# Designing a nanobody against a four helix bundle protein

The target is a four helix bundle protein from the PVC group.

Target sequence: MYRYTLEAIKFIDELPKEKTSETIGNQLLRSATSIGANMVEANAASSRRDYTNFFNYALKSANETKFWLGLLRDSGKADKNRANKLLKETTEIANILASSILTLKGKR

Starting nanobody, numbered sequentially along the chain: EVKLVESGGGLVQPGGSLRLSCAASGSISSIIAMGWYRQTPGKQRDLVADIINSGSPFYGDSVKGRFTISRDNTKNTVYLQMNSLKPEDTAVYYCYGLPLFRPPYWGQGTQVTVSS

Predicted starting complex, target first:
Amino acid sequence: MYRYTLEAIKFIDELPKEKTSETIGNQLLRSATSIGANMVEANAASSRRDYTNFFNYALKSANETKFWLGLLRDSGKADKNRANKLLKETTEIANILASSILTLKGKR
Amino acid sequence: EVKLVESGGGLVQPGGSLRLSCAASGSISSIIAMGWYRQTPGKQRDLVADIINSGSPFYGDSVKGRFTISRDNTKNTVYLQMNSLKPEDTAVYYCYGLPLFRPPYWGQGTQVTVSS
């Protein structure tokens, strides 16, 4: 998770210095770092409800991150290969979080 | 890798009791919950009971008061004591383990049959 966030930061730092790219990059930074922050909070959880809540917050942030990455790729503001690599990793993280949430909610 | 080994299923008459066990082996330091789901043919799996690493148990409504889940942290084993069994408890019972940042692990399943 930490390595993924560092890659996202590097990707953002390499975006074009255009107003729209910077605005979207700021949103991507917030959502991508929020994934890790919520997973760190889940590590300290001591109840089923807390685990589920922090996993759900992390999942929402992962889905938002996919939206910003796709927008940067499809608008031509970011390298397609780099964006697709991060999209794949973000999707894998989201799938793990979704599976964990369903398991804790009894929906497996 | 974590491997889950289930035991304790079988055939029992209504009103009887069974005790299931599930032992986790391998790299198990991050498992935050362990427990059981059950599945009857043609239906989705139902959460029966689980216990989080802090020791707090959770029970499905249909088994609350009849089943008791416990965990032996020294053996990384979870136990399900099933009392006052009913025909509707007949199912395949799947042990699961939920690690913190990985997909859940699942056992092979053990058949529990409650019939006269």
């Amino acid at each position: 998770m930490y390595r993924y966030t560092l890659e996202a930061i590097k990707f953002i730092d390499e975006l074009p210095k255009e107003k729209t790219s910077e605005t979207i990059g700021n949103q991507l930074l917030r959502s991508a770092t929020s994934i890790g922050a919520n997973m760190v909070e889940a590590n300290a959880a001591s109840s089923r409800r807390d685990y589920t809540n922090f996993f759900n917050y992390a999942l929402k942030s992962a889905n938002e991150t996919k939206f910003w990455l796709g927008l940067l790729r499809d608008s031509g503001k970011a390298d397609k290969n780099r964006a697709n690599k991060l999209l794949k990793e973000t999707t894998e993280i989201a799938n793990i979080l979704a599976s964990s949430i369903l398991t804790l909610k009894g929906k497996r | 890798e974590v491997k889950l080994v289930e035991s304790g299923g079988g055939l029992v008459q209504p009103g009887g009791s069974l005790r299931l066990s599930c032992a986790a082996s391998g790299s198990i330091s991050s498992i935050i919950a362990m427990g059981w789901y059950r599945q009857t043919p043609g239906k989705q799996r139902d959460l029966v009971a689980d216990i989080i690493n802090s020791g707090s148990p959770f029970y499905g409504d249909s088994v609350k008061g009849r089943f008791t889940i416990s965990r032996d942290n020294t053996k990384n084993t979870v136990y399900l004591q099933m009392n006052s069994l009913k025909p509707e408890d007949t199912a395949v019972y799947y042990c699961y383990g939920l690690p913190l940042f990985r997909p859940p692990y699942w056992g092979q399943g053990t058949q529990v049959t409650v019939s006269s």

All structures and binding effects here are a model's predictions, not measurements.

## The CDR2 edge and the CDR3 loop

Step 1 changes the binder with Ser54Lys and Phe58Pro in CDR2. Ser54 hydrogen bonds to the backbone of target Ser46, and Phe58 lies against target Arg48. Predicted affinity falls. Neither new residue holds a lasting contact, and small gains elsewhere apparently cannot compensate, so the starting sequence remains the working design.

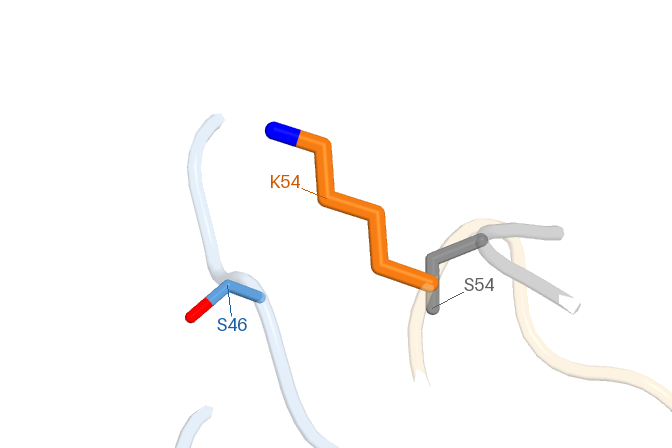
Ser54Lys beside target Ser46, with the old side chain gray, the new one orange and target residues blue. Throughout, dashed lines are the polar contacts of just the one model drawn; the discussion ignores those that don't recur across predictions.

Step 2 tries Tyr96His and Arg102Trp in CDR3. Tyr96 rests on target Thr103, while Arg102 only grazes target Ile96 and Ser100. The pair is predicted to weaken binding sharply and is dropped. The model cannot place this variant reliably, leaving no contacts to say which change is responsible.

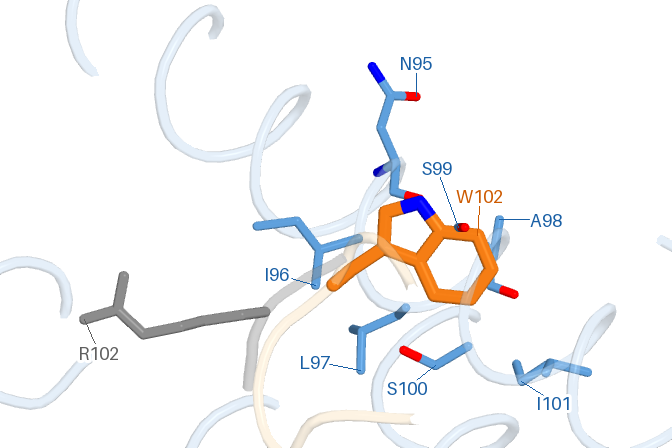
Arg102Trp overlaid on the earlier pose, near target Ile96, Ser99 and Ser100.

Step 3 combines Tyr96Arg, at the same contact with target Thr103, and Leu100Thr. Leu100 sits against target Ala42, Asn43 and Phe55. Predicted affinity is much lower, so neither change stays. The binding geometry becomes uncertain, plausibly because two nonpolar contact surfaces give way to a charged side chain and a short polar one.

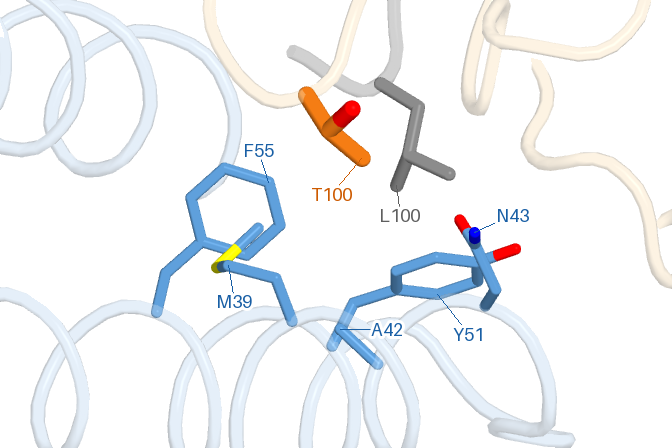
Leu100Thr among target Met39, Ala42, Asn43, Tyr51 and Phe55.

Step 4 makes Leu98Val and Phe101Tyr. Leu98 touches target Ser100 and Leu104, and Phe101 touches target Met39. The modelled interaction gets stronger, and both changes enter the working design. Val98 keeps the old contacts and adds target Thr103, while Tyr101 adds target Met1. Binder Tyr37, Ile52 and Pro104 also gain contacts. A shorter residue at 98 may let the loop settle closer, though either change could be behind the gain.

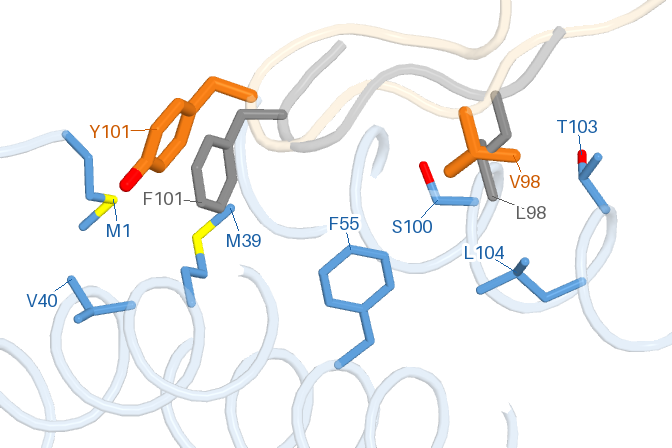
Leu98Val and Phe101Tyr with target Met1, Met39, Ser100, Thr103 and Leu104.

## Around target Arg48 and the CDR3 tip

Step 5 introduces Asp50Thr and Ser56Tyr in CDR2. Asp50 forms a salt bridge with target Arg48, whereas Ser56 has no consistent partner. Predicted affinity falls steeply, and the pair is discarded. No dependable complex emerges. Losing the charge pair is the natural suspect, although a bulky tyrosine could also interfere.

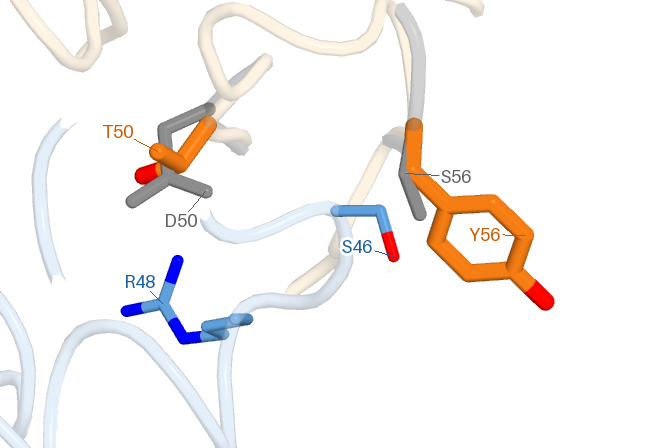
Asp50Thr and Ser56Tyr laid onto the earlier pose, beside target Ser46 and Arg48.

Step 6 pairs Ser54Glu with Tyr96Arg, replacing the hydrogen bond donor to target Ser46 and the ring on target Thr103. The modelled interaction gets far weaker, and the working design stands. All three variants that replace Tyr96 lack a trustworthy pose, which suggests the ring matters, but each carries a second change.

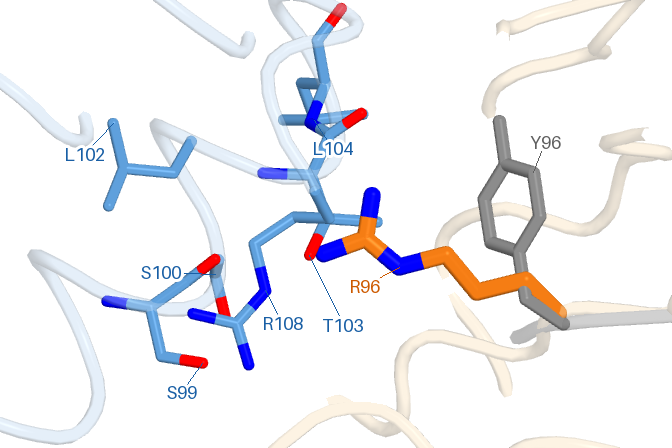
Tyr96Arg superimposed on the earlier pose, near target Thr103, Leu104 and Arg108.

Step 7 tests Leu100Gly and Tyr101Ile. These neighbours cover target Ala42, Asn43 and Phe55, and target Met1 and Met39, respectively. Predicted affinity drops a long way, so both are left behind. Gly100 only brushes the surface, Ile101 keeps just the Met1 contact, and binder Ser54 loses its hydrogen bond. Shrinking both side chains probably leaves this largely nonpolar patch underfilled.

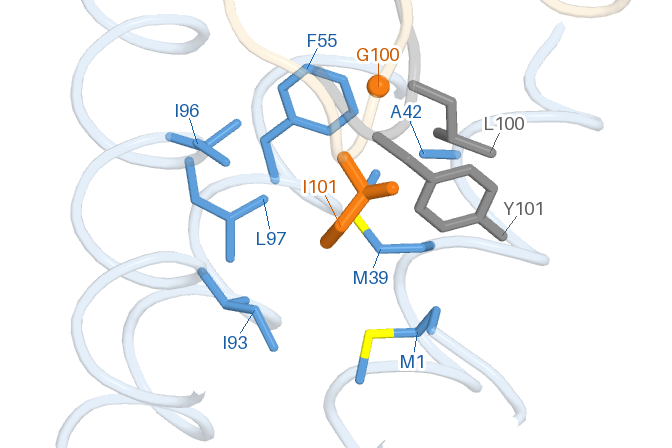
Leu100Gly and Tyr101Ile facing target Met1, Met39, Ala42 and Phe55.

Step 8 makes Phe58Asn, at target Arg48, and Tyr101Phe, at target Met1 and Met39. Together they are predicted to weaken binding and are not kept. Both new residues touch the same partners as before, so the contacts do not explain the loss.

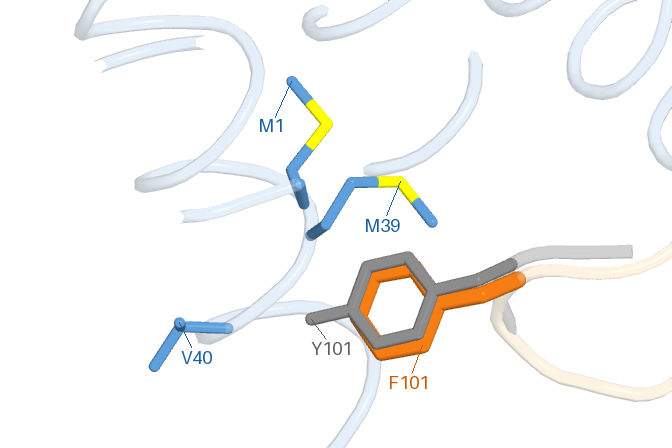
Tyr101Phe beside target Met1, Met39 and Val40.

Step 9 brings in Ser56Asn and Pro103Trp. Ser56 still lacks a regular contact, and Pro103 leans on target Ile96. Predicted affinity is far lower, and the variant is set aside. Trp103 spreads across target Asn95, Ile96 and Ser99, while Asn56 skims target Ser46 and Ser47. However, binder Tyr37 and Ser54 each lose a hydrogen bond to the target backbone. The large ring may shift the binder, or the loop may need proline's rigidity.

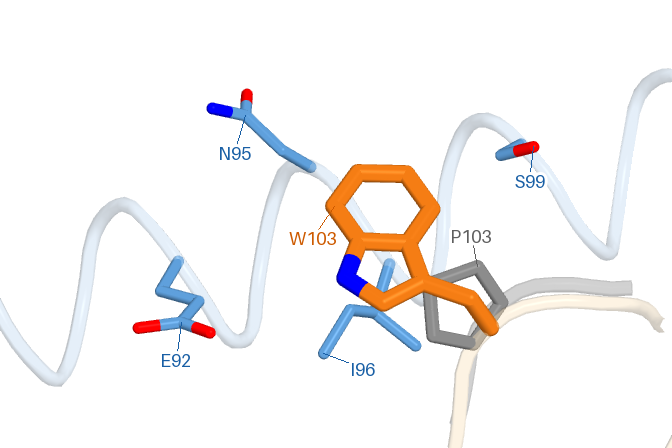
Pro103Trp with target Glu92, Asn95, Ile96 and Ser99.

## Position 58 and the flanks of CDR3

Step 10 is the single change Phe58Glu, replacing the ring against target Arg48. The modelled interaction gets weaker, so Phe58 stays. Glu58 touches the arginine but forms no salt bridge. Binder Tyr37 trades its backbone hydrogen bonds with target Lys107 and Arg108 for one to Arg48. Since Asp50 already pairs with that arginine, a second acid may pay the cost of shedding water for little return.

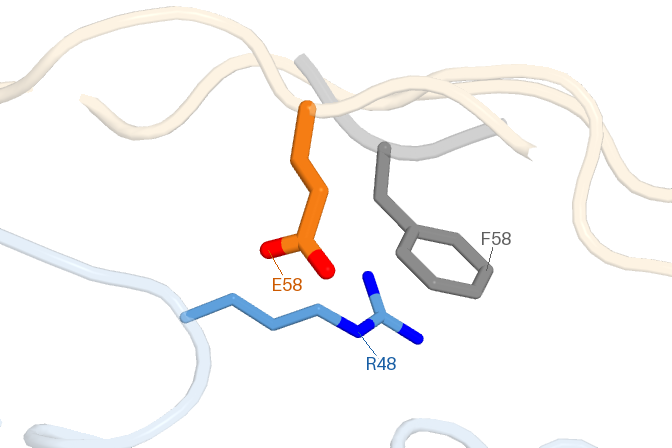
Phe58Glu next to target Arg48.

Step 11 tries Ser54Thr and Val98Leu. Ser54 bonds to the target Ser46 backbone, and Val98 contacts target Ser100, Thr103 and Leu104. Predicted affinity falls, and the working design is unchanged. Thr54 preserves the hydrogen bond, but Leu98 loses Thr103. This mirrors step 4 and supports valine at 98, without ruling out a cost from the threonine.

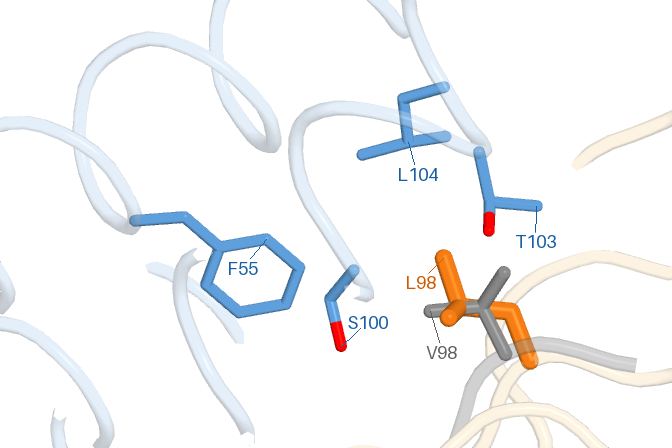
Val98Leu among target Phe55, Ser100, Thr103 and Leu104.

Step 12 combines Ile52Val and Phe58Leu. Ile52 lies against target Ser47, Arg48 and Tyr51, and Phe58 against Arg48. These conservative changes are predicted to weaken binding greatly, and neither is retained. The smaller side chains keep all the same partners. Looser packing is possible, but the contacts give no clear reason for so large a loss.

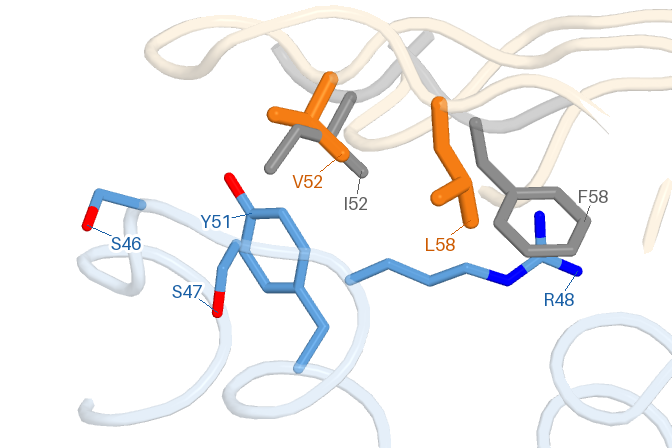
Ile52Val and Phe58Leu near target Ser46, Ser47, Arg48 and Tyr51.

Step 13 makes Tyr101Ile and Arg102Asn. Tyr101 covers target Met1 and Met39, while Arg102 sits at the fringe of target Ile96 and Ser100. Predicted affinity is lower, so the pair is dropped. Asn102 is just as peripheral, and Ile101 hardly reaches the methionines. A new hydrogen bond from binder Ser30 to target Asn43 does not offset this. Methionine packs well against aromatic rings, which may explain why both Ile101 variants lose ground.

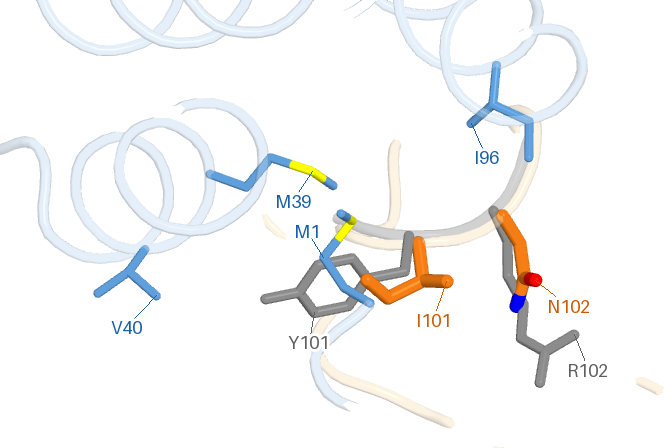
Tyr101Ile and Arg102Asn with target Met1, Met39, Val40 and Ile96.

## CDR1 and the surface around target Tyr51

Step 14 tests Ala33Met in CDR1 with Phe58Ser. Ala33 makes only glancing contact with target Leu104, and Phe58 lies on target Arg48. Predicted affinity rises, and both changes join the working design. Met33 reaches target Arg48 and Tyr51, and Ser58 still touches Arg48. Binder Tyr37 switches from the target's tail to Arg48, but it also does that in step 10, so the switch alone is an unlikely explanation. Methionine probably fills space that alanine leaves empty, though its contribution cannot be separated from serine's.

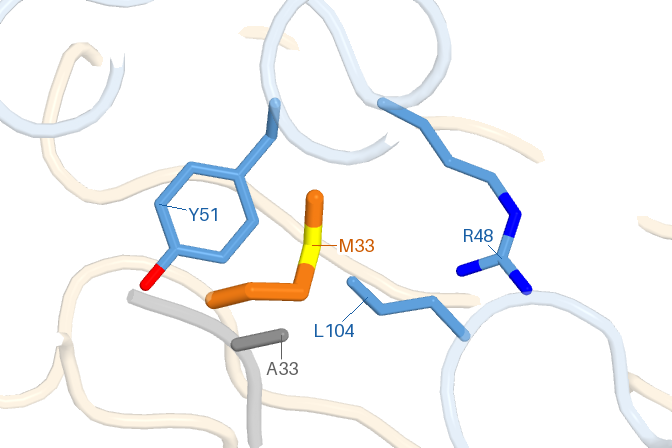
Ala33Met beside target Arg48, Tyr51 and Leu104.

Step 15 changes only Leu100His. Leu100 now nestles among target Met39, Ala42, Asn43, Tyr51 and Phe55. The modelled interaction gets much weaker, and leucine is kept. His100 touches all five and even hydrogen bonds to Asn43. Meanwhile binder Ser56 loses the hydrogen bond it has by now formed to the target Ser46 backbone, and Val98 loses target Thr103. A flat, polar ring likely suits this mostly hydrophobic pocket too poorly for one hydrogen bond to compensate.

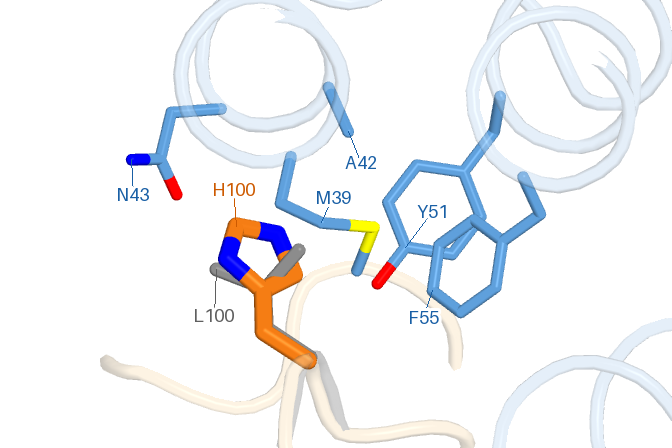
Leu100His surrounded by target Met39, Ala42, Asn43, Tyr51 and Phe55.

Step 16 pairs Ile32Leu with Asp50Gln. Ile32 rests on target Tyr51, and Asp50 holds the salt bridge to target Arg48. Predicted affinity falls sharply, and neither change is adopted. The model finds no convincing way to dock the variant. As in step 5, this accompanies removal of the acid at 50, again alongside another change.

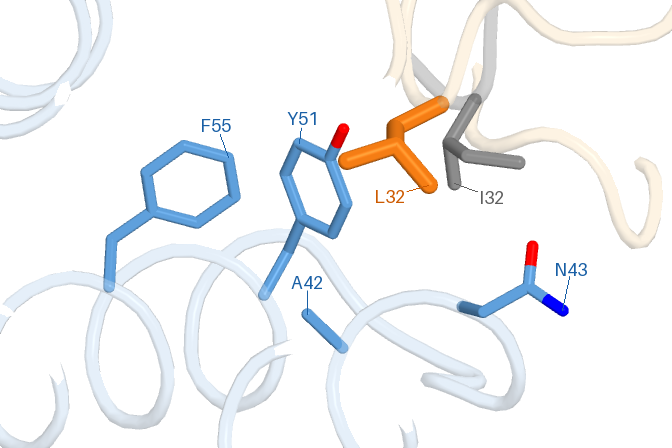
Ile32Leu overlaid on the earlier pose, near target Ala42, Asn43, Tyr51 and Phe55.

Step 17 makes Ile32Asn alone, at that same contact with target Tyr51. It is predicted to strengthen binding and is carried forward. Asn32 stays against Tyr51 and adds a hydrogen bond to target Asn43, while binder Ile52 loses its contact with target Ser47. The amide seems to satisfy Asn43 from a position that tolerates polarity, leaving Leu100 in its pocket.

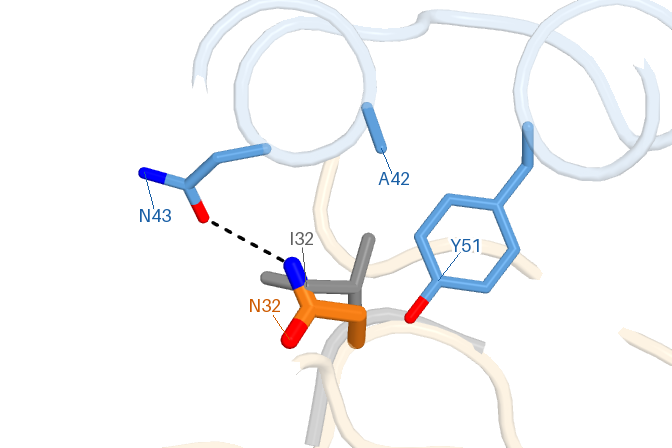
Ile32Asn with target Ala42, Asn43 and Tyr51.

## The whole interface

The best design is the one from step 17, carrying Ile32Asn, Ala33Met, Phe58Ser, Leu98Val and Phe101Tyr. Its modelled interface is confident, and its predicted affinity is much higher than that of the starting nanobody.

Final sequence: EVKLVESGGGLVQPGGSLRLSCAASGSISSINMMGWYRQTPGKQRDLVADIINSGSPSYGDSVKGRFTISRDNTKNTVYLQMNSLKPEDTAVYYCYGVPLYRPPYWGQGTQVTVSS

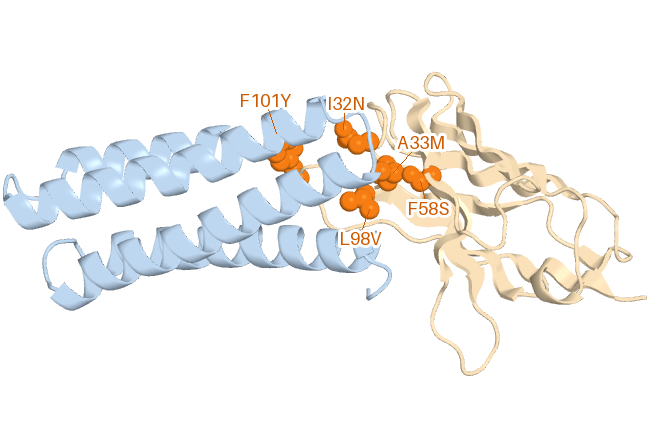
The final complex, with the target pale blue, the binder pale orange and side chains that differ from the start as orange spheres.

The predictions favor a hydrophobic CDR3 tip: leucine at binder position 100, in the pocket lined by target Met39, Ala42, Tyr51 and Phe55, and an aromatic residue at 101, probably tyrosine, over target Met1 and Met39. They lean toward a compact valine at 98, with Tyr96 on target Thr103 and Pro103 on target Ile96.

Around target Arg48, they favor one acidic partner, binder Asp50, supported by Tyr37, Ile52 and the combination of Met33 with Ser58. Target Tyr51 is a hub, touched by all three CDRs and hydrogen bonded to the backbone of binder Val98 and Pro99. Beside it, asparagine at binder position 32 supplies a partner for target Asn43.

The clearest things to avoid, each predicted to weaken binding on its own, are histidine at 100 and glutamate at 58. Paired changes also argue against shrinking 100 or 101, replacing Asp50 or Tyr96, and putting a bulky ring at 103. In these models, an extra contact helps only when its chemistry suits the site and the rest of the interface stays well seated.